The binder covers a largely hydrophobic surface of its target, a PAS domain-containing protein from a Candidatus Lokiarchaeota archaeon. The surface takes in a helix near the target's N terminus and the adjacent β-strands, with polar loops at its edges.

Target sequence: MGKNNINIEFFRGIIESIPAEIVIIDNNHKILLANKFAREKYSNSSPQLREGNSIFACHKNEKSHQIIQNAYDEIKKGKDRVYIYNSDETGKPAYLIAVRDSERNILGYYEWFE

The starting design is an 86-residue helical minibinder: NADDDDGDDDRERRRARREVIRQVIMALLVVPVVLEEADDDDGDPEEDDRALSEILLEALRNGVPASVRTVRRKFREKKRRRRRAN

Co-folded model of the target and the binder:
């Protein structure tokens, strides 16, 4: 019954509360979860940063789309961390990070800024 | 030189936190795969949610990485035990 047992919403809550931008993207390039920090940070510049939307709808130009697609192709080839571009805000590198299970199956990815 | 020492400890803590975050992200991405593959039109969403969360939490606590295959197997076992208990 709905007593105080852990459920999947508990795991989502952990990510939601982290004071850093986290955007989890599945293998269909759909956002599984954009946490509160990310949604607030990009509320004006990328209001489409929401669960269920395509990550490509969140990027303004076709070069970014191609860069992300190329990086995902490298993840499919076996890389775990692929440089994509430098952040406009900080000038520091951003990466796509593969999310794999213990048998190396690709489950999705996320963006990581240094 | 507390500045340098604090920087190294802080970097290590950030790396450890990042790894835990990565494991939680992995767990969340496993859920839809396991639920989609469950041949289970008589399922109880609330009980299924509890069963999966227990499996994923145990893996996280023990530091044992979850795989789709392992989570699926344990999930099926929990459902099988439920049927026998009923």
């Amino acid at each position: 019954m709905g007593k105080n047992n852990i459920n999947i919403e508990f795991f989502r809550g952990i990510i939601e509360s982290i004071p850093a931008e986290i955007v989890i993207i599945d293998n269909n390039h759909k956002i599984l979860l954009a946490n509160k920090f990310a949604r607030e940070k990009y509320s004006n510049s990328s209001p489409q940063l929401r669960e269920g939307n395509s990550i490509f709808a969140c990027h303004k130009n076709e070069k970014s789309h191609q860069i992300i697609q190329n990086a995902y192709d490298e993840i499919k080839k076996g890389k775990d961390r692929v440089y994509i571009y430098n952040s406009d805000e900080t000038g520091k590198p951003a990466y796509l990070i593969a999310v794999r299970d213990s048998e190396r199956n690709i489950l999705g990815y996320y963006e990581w800024f240094e | 030189n507390a500045d340098d020492d604090d920087g190294d400890d802080d970097r290590e803590r950030r790396r450890a936190r990042r790894e835990v975050i990565r494991q939680v992200i992995m767990a969340l991405l496993v859920v839809p795969v396991v639920l989609e593959e469950a041949d289970d039109d008589d399922g109880d969403p609330e009980e299924d949610d509890r069963a999966l969360s227990e499996i994923l939490l145990e893996a996280l606590r023990n530091g044992v990485p979850a795989s789709v295959r392992t989570v699926r197997r344990k999930f099926r076992e929990k459902k099988r035990r439920r049927r026998r208990a009923n």

All structures and outcomes here come from computation, with no affinity measured. Each variant mutates the best binder so far, called the template.

At the start, the binder's first helix lays Ile21, Val24 and Leu28 against the target's helix and the loop after it, and Ile25 and Leu29 against the strands. Its second helix runs beside target Ile6, Asn7, Ile8 and Phe11. Binder residues 66 to 69, leading into the third helix, meet the target loop from Asp101 to Glu103.

The first mutation, Leu56→Ala in the second helix, is predicted to destabilize the complex severely. Leucine rests against target Phe11, whereas the alanine variant has no reliable bound structure. A methyl group may be too small to fill the space beside that ring or to support the binder's own helices. Leu56 stays.

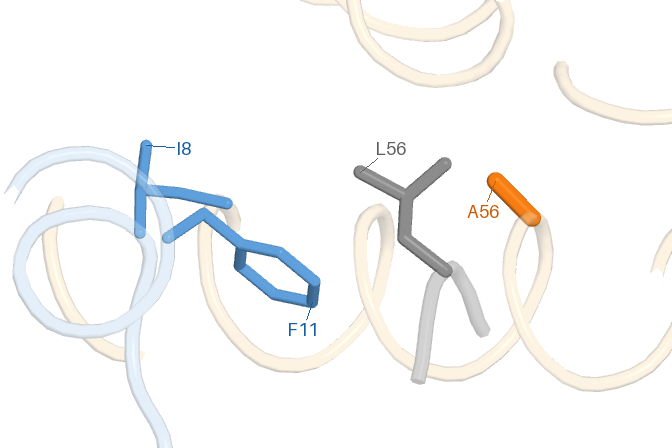
Leu56→Ala near target Ile8 and Phe11, with the old side chain gray, the new one orange and target residues blue. These views use one predicted model apiece and draw its polar contacts as dashes; the description keeps to bonds found in a majority of the models.

Val31→Arg, in the first helix, scores above the starting design. Both side chains lie against target Ile8, and the gains appear nearby: binder Ala27 now meets target Phe11, and binder Leu28 reaches Ile8. Arginine makes no salt bridge to the target, so the benefit may come from a better seating of the helix. This variant becomes the template.

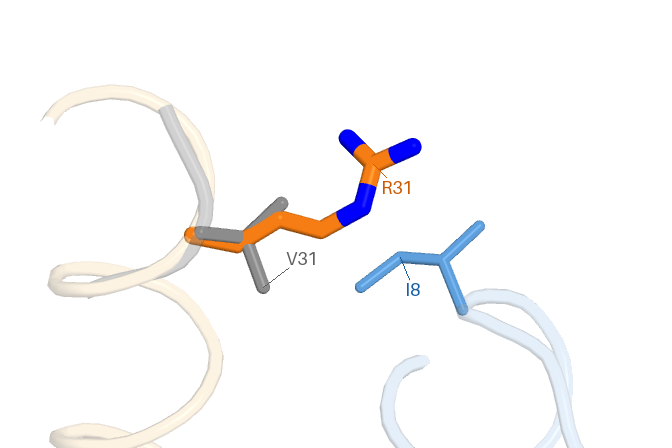
Val31→Arg beside target Ile8.

With Ser67→Arg, predicted affinity falls sharply. The serine sits in the loop before the third helix, touching target Asp101 and Glu103. Those acids might seem good partners for arginine, yet the model cannot place the variant with confidence. The turn may lack room for so long a side chain.

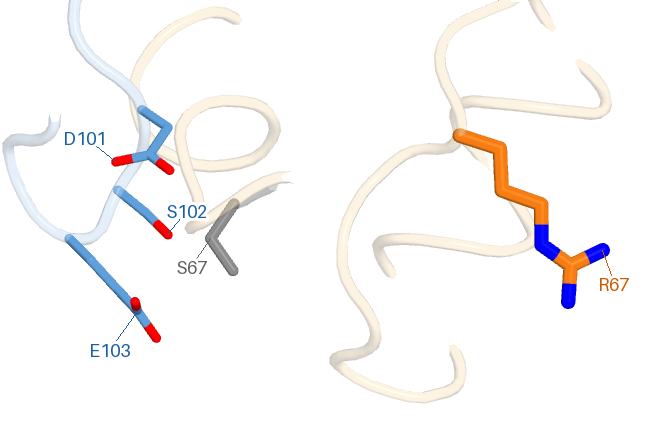
Ser67→Arg with target Asp101, Ser102 and Glu103.

Together, Arg17→Phe, Arg31→Ile and Leu60→Met are predicted to be advantageous. In the first helix, Phe17 settles against target Ile18, which arginine only grazes, and Ile31 adds target Phe11 to the existing contact with Ile8. In the second helix, Met60 stays at the fringe of Phe11, like the leucine it replaces, while binder Leu56 eases away from that ring. Better hydrophobic coverage at positions 17 and 31 is a plausible cause, although no mutation is isolated. All three enter the template.

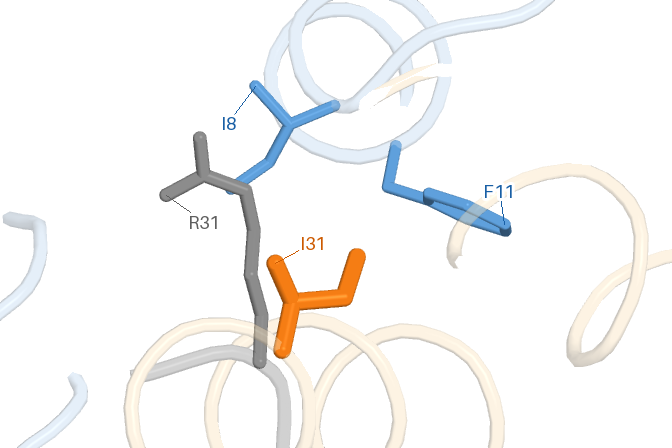
Arg31→Ile next to target Ile8 and Phe11.

A variant carrying Ile25→Met, Ile31→Tyr and Asp49→Thr is far less likely to bind, by the model, and has no dependable pose. In the template, Ile25 fits against target Ile24, Val99 and Tyr110, Ile31 covers Ile8 and Phe11, and Asp49 hydrogen-bonds to the backbone of Ile8. Reshaping either hydrophobic contact or losing the carboxylate could be responsible.

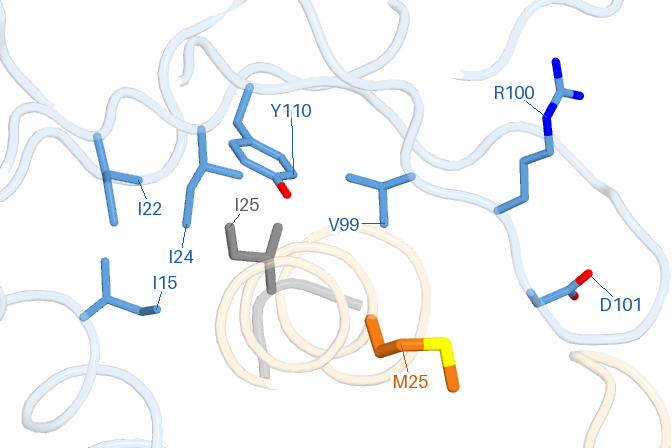
Ile25→Met among target residues including Ile24, Val99 and Tyr110.

Combining Leu29→Tyr, Arg50→Met and Leu57→Met is predicted to be very damaging. Leu29 normally nestles among target Ile24, Asp26, Leu32, Val99, Leu107 and Gly108, while Arg50 and Leu57 touch target Asn4 and Ile6, respectively. No convincing complex emerges after the changes. Tyrosine may be too large for the site on the strands, but the methionines cannot be cleared of blame.

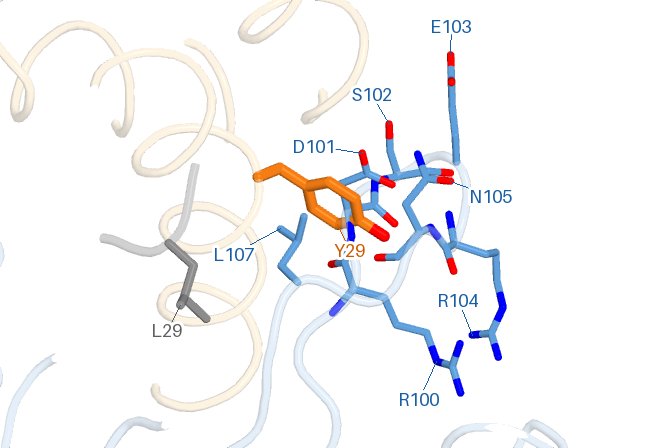
Leu29→Tyr with target Arg100 through Asn105, and Leu107.

Arg22→Lys, Ile31→Glu and Asp49→Glu give a variant that scores far below the template, with its placement uncertain. Arg22 and Asp49 ordinarily hydrogen-bond to the target backbone at Arg100 and Ile8, and keeping their charges need not preserve that geometry. Glu31 also puts a carboxylate where isoleucine covers target Ile8 and Phe11. Any of these changes could contribute.

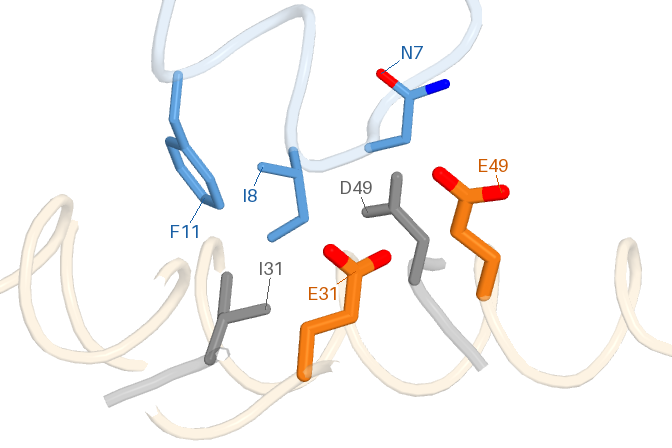
Asp49→Glu and Ile31→Glu near target Asn7, Ile8 and Phe11.

Met26→Leu, in the first helix, is predicted to be tolerated, scoring about level with the template. Leucine keeps methionine's contact with target Val99 and adds Asp101 and Leu107, and binder Val68 also reaches Leu107. The extra contacts bring no clear gain, suggesting that either hydrophobic side chain serves here. The template keeps Met26.

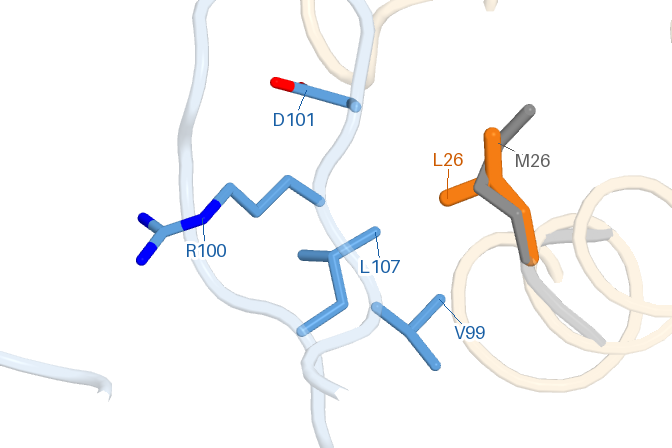
Met26→Leu beside target Val99, Arg100, Asp101 and Leu107.

Pro32→Leu is predicted to destabilize the complex greatly. This first-helix proline has no persistent contact with the target, yet its replacement leaves the binding mode unresolved. The contacts do not explain the result; proline may matter for the local shape of the binder's backbone.

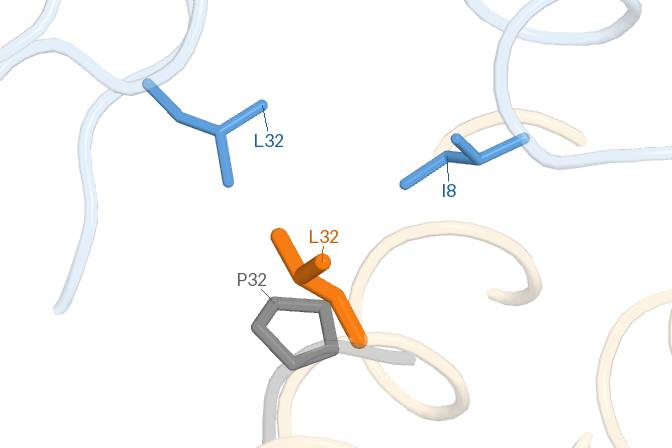
Pro32→Leu with target Ile8 and Leu32.

When Leu28→Arg, Asp49→Trp and Leu56→Asn are made together, predicted affinity falls steeply, and no trustworthy pose remains. Arginine introduces charge where Leu28 lies against target Ile8, Phe11 and the positively charged Arg12. Tryptophan cannot accept aspartate's hydrogen bond from the target backbone, and asparagine makes position 56, now marginal to Phe11, polar. Each is a plausible liability.

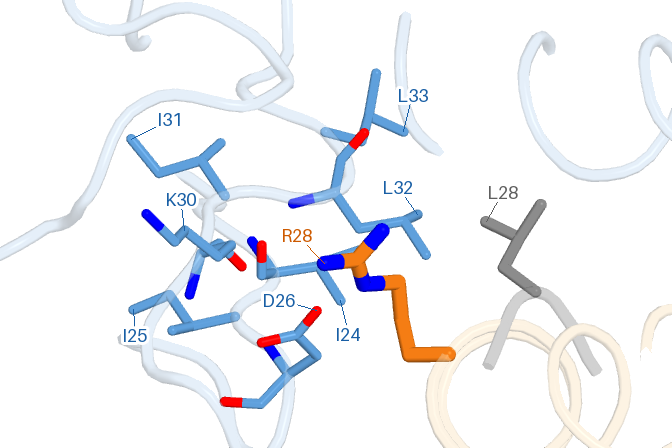
Leu28→Arg with target residues including Ile24, Asp26, Leu32 and Leu33.

On its own, Leu28→Ile leaves predicted affinity essentially unchanged. Isoleucine retains target Phe11 and Arg12 while trading Ile8 for Ile15 and Ile24. Elsewhere, binder Pro32 picks up Ile8, and binder Arg69 loses its packing against target Glu103. The site appears to accept either aliphatic shape, and Leu28 is retained.

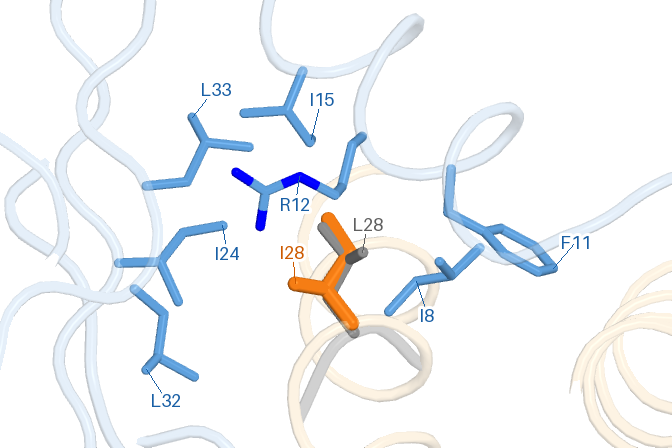
Leu28→Ile amid target residues including Ile8, Phe11, Arg12, Ile15 and Ile24.

Val24→Phe scores below the template. Valine faces Phe11, Ile14 and Ile15 on the target helix, and phenylalanine keeps these partners while also reaching Phe10. The contacts alone do not account for the decline. Perhaps the ring fits awkwardly between closely apposed helices, where compact valine sits comfortably.

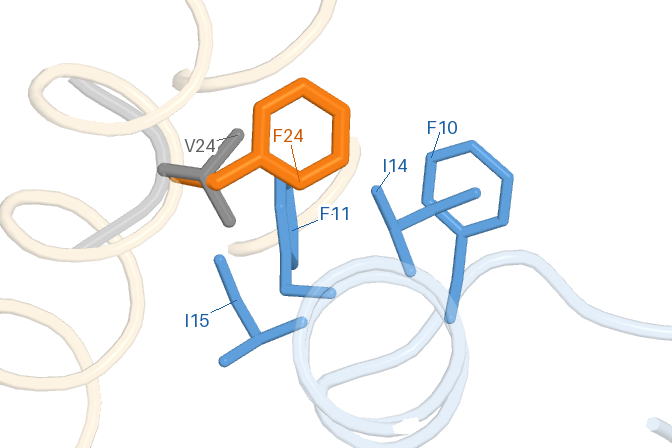
Val24→Phe facing target Phe10, Phe11, Ile14 and Ile15.

Ile25→Leu, Arg50→His and Ser67→Thr make the binder much less likely to bind, by the model. The original residues touch separate parts of the target: the strands around Val99, Asn4, and the acidic loop. Without a credible pose, the cause cannot be located. Positions 25 and 67 both figure in earlier losses, which hints that their exact shapes matter.

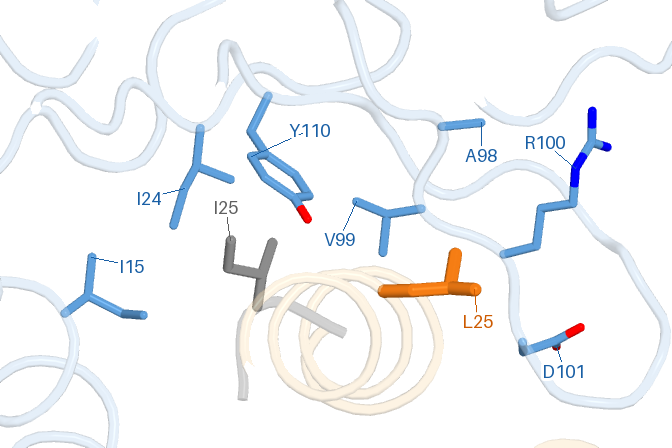
Ile25→Leu near target residues including Ile15, Ile24, Val99 and Tyr110.

The set Leu29→Gly, Ser53→Thr and Leu57→Ile is predicted to be highly damaging and yields no well-defined complex. Glycine removes the side chain that fills the site on the target's strands, and it tends to weaken helices. The other mutations add β-branching to the second helix, where Ser53 hydrogen-bonds to the backbone of target Ile8 and Leu57 meets Ile6. The loss of Leu29 is a likely contributor, though it is not tested alone.

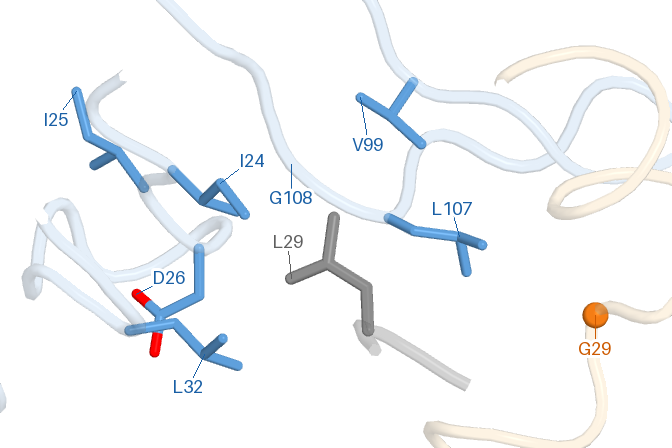
Leu29→Gly with target residues including Ile24, Leu32, Val99 and Leu107.

With Arg22→Gly, Met26→Asp and Glu54→Ile, the design scores far below the template and cannot be positioned reliably. Glycine gives up the side-chain hydrogen bond to the backbone of target Arg100, and aspartate replaces a hydrophobic partner of Val99 with a charge near acidic Asp101. These seem likelier causes than the change at Glu54, which only brushes target Lys3 and Ile6, but the effects are not separable.

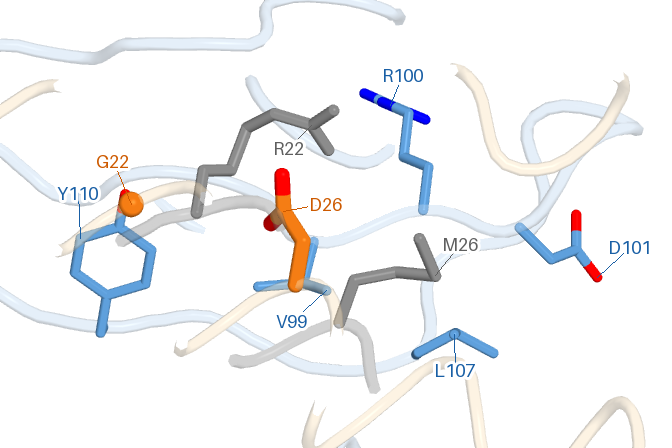
Met26→Asp and Arg22→Gly near target Val99, Arg100, Asp101, Leu107 and Tyr110.

Arg22→Glu, Ala27→Asp and Leu29→Met are jointly predicted to destabilize the complex strongly. Glu22 hydrogen-bonds to target Tyr110 in place of the Arg100 backbone, Asp27 hardly reaches target Phe11, and Met29 keeps leucine's partners except Asp26. Binder Val24, Ile31 and Asp49 also lose their packing against target Ile14, Phe11 and Asn7, respectively. The pattern suggests a general loosening along the target helix, possibly from placing a charge beside Phe11.

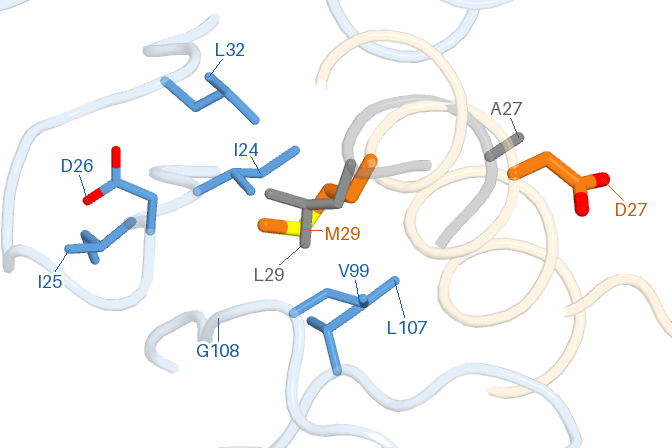
Leu29→Met and Ala27→Asp, with target residues including Ile24, Asp26, Leu32 and Val99.

After Phe17→Met, Arg18→Gln and Leu28→Asp, predicted affinity falls a long way. Met17 loses steady contact with target Ile18, while Gln18 stays against Trp112. Asp28 forms a salt bridge with target Arg12 but gives up leucine's packing, and binder Leu29 slips from target Asp26 and Gly108. The new ion pair apparently cannot make up for the lost hydrophobic contact.

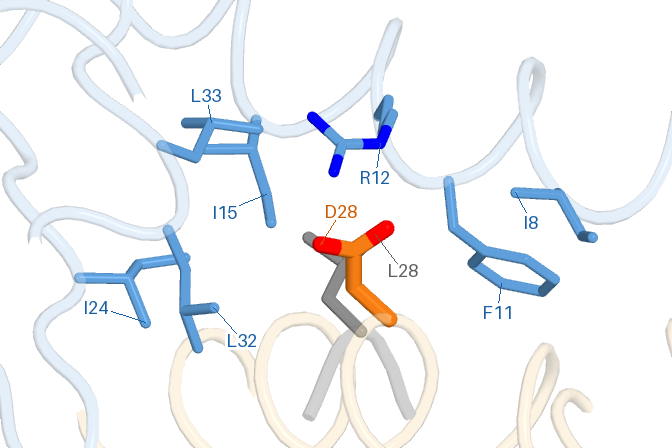
Leu28→Asp among target residues including Ile8, Phe11 and Arg12.

Leu29→Ala, Ser53→Arg and Leu57→Phe produce a variant that scores far below the template. Ala29 reaches only target Leu107. Arg53 touches target Ile8 without serine's hydrogen bond or its contacts with Ile6 and Asn7. Binder Phe57 and Met60 gain packing against target Phe11, but binder Val24, Met26 and Ala27 lose Ile14, Val99 and Phe11, respectively. Added bulk on the second helix seems a poor substitute for a well-seated first helix.

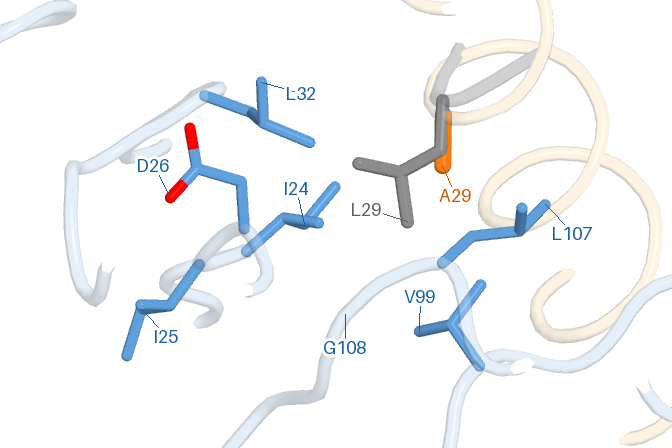
Leu29→Ala facing target residues including Ile24, Leu32, Val99 and Leu107.

The best design overall carries Arg17→Phe, Val31→Ile and Leu60→Met relative to the starting design, and scores far above it. Its interface is predicted with confidence.

Final sequence: NADDDDGDDDRERRRAFREVIRQVIMALLVIPVVLEEADDDDGDPEEDDRALSEILLEAMRNGVPASVRTVRRKFREKKRRRRRAN

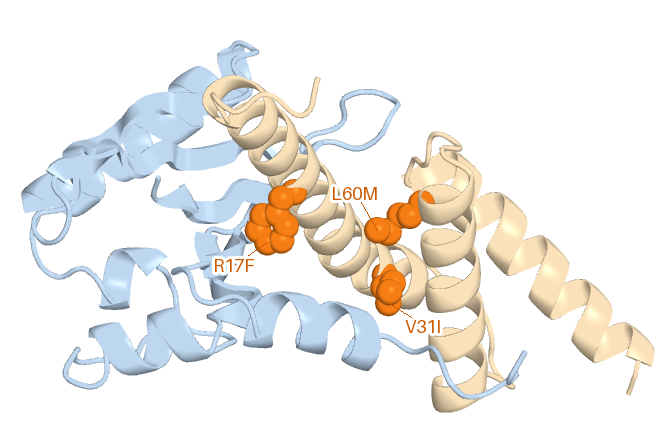
The final complex, with the target pale blue, the binder pale orange and side chains that differ from the start as orange spheres.

The predictions favor a binder whose first helix presents closely fitted hydrophobic side chains. Leu29 and Ile25 cover the target's strands around Ile24 and Val99, and every replacement of either scores poorly, though always alongside other mutations. Against the target helix, position 24 prefers valine to phenylalanine, and position 28 accepts leucine or isoleucine. Position 26 takes methionine or leucine beside target Val99. The best combination extends this face with Phe17 on target Ile18 and Ile31 on Ile8 and Phe11, and keeps a small Ala27 beside Phe11.

At the edges, the favored design uses Arg22, Asp49 and Ser53 to hydrogen-bond to the target backbone, a small Ser67 beside the acidic loop, and Arg69 to pair with target Glu103. Binder Pro32 and Leu56 are worth keeping despite their scant contact in the final complex. The predictions argue against acidic residues on the hydrophobic face, extra bulk at positions 24 and 67, and giving up hydrophobic packing for a salt bridge.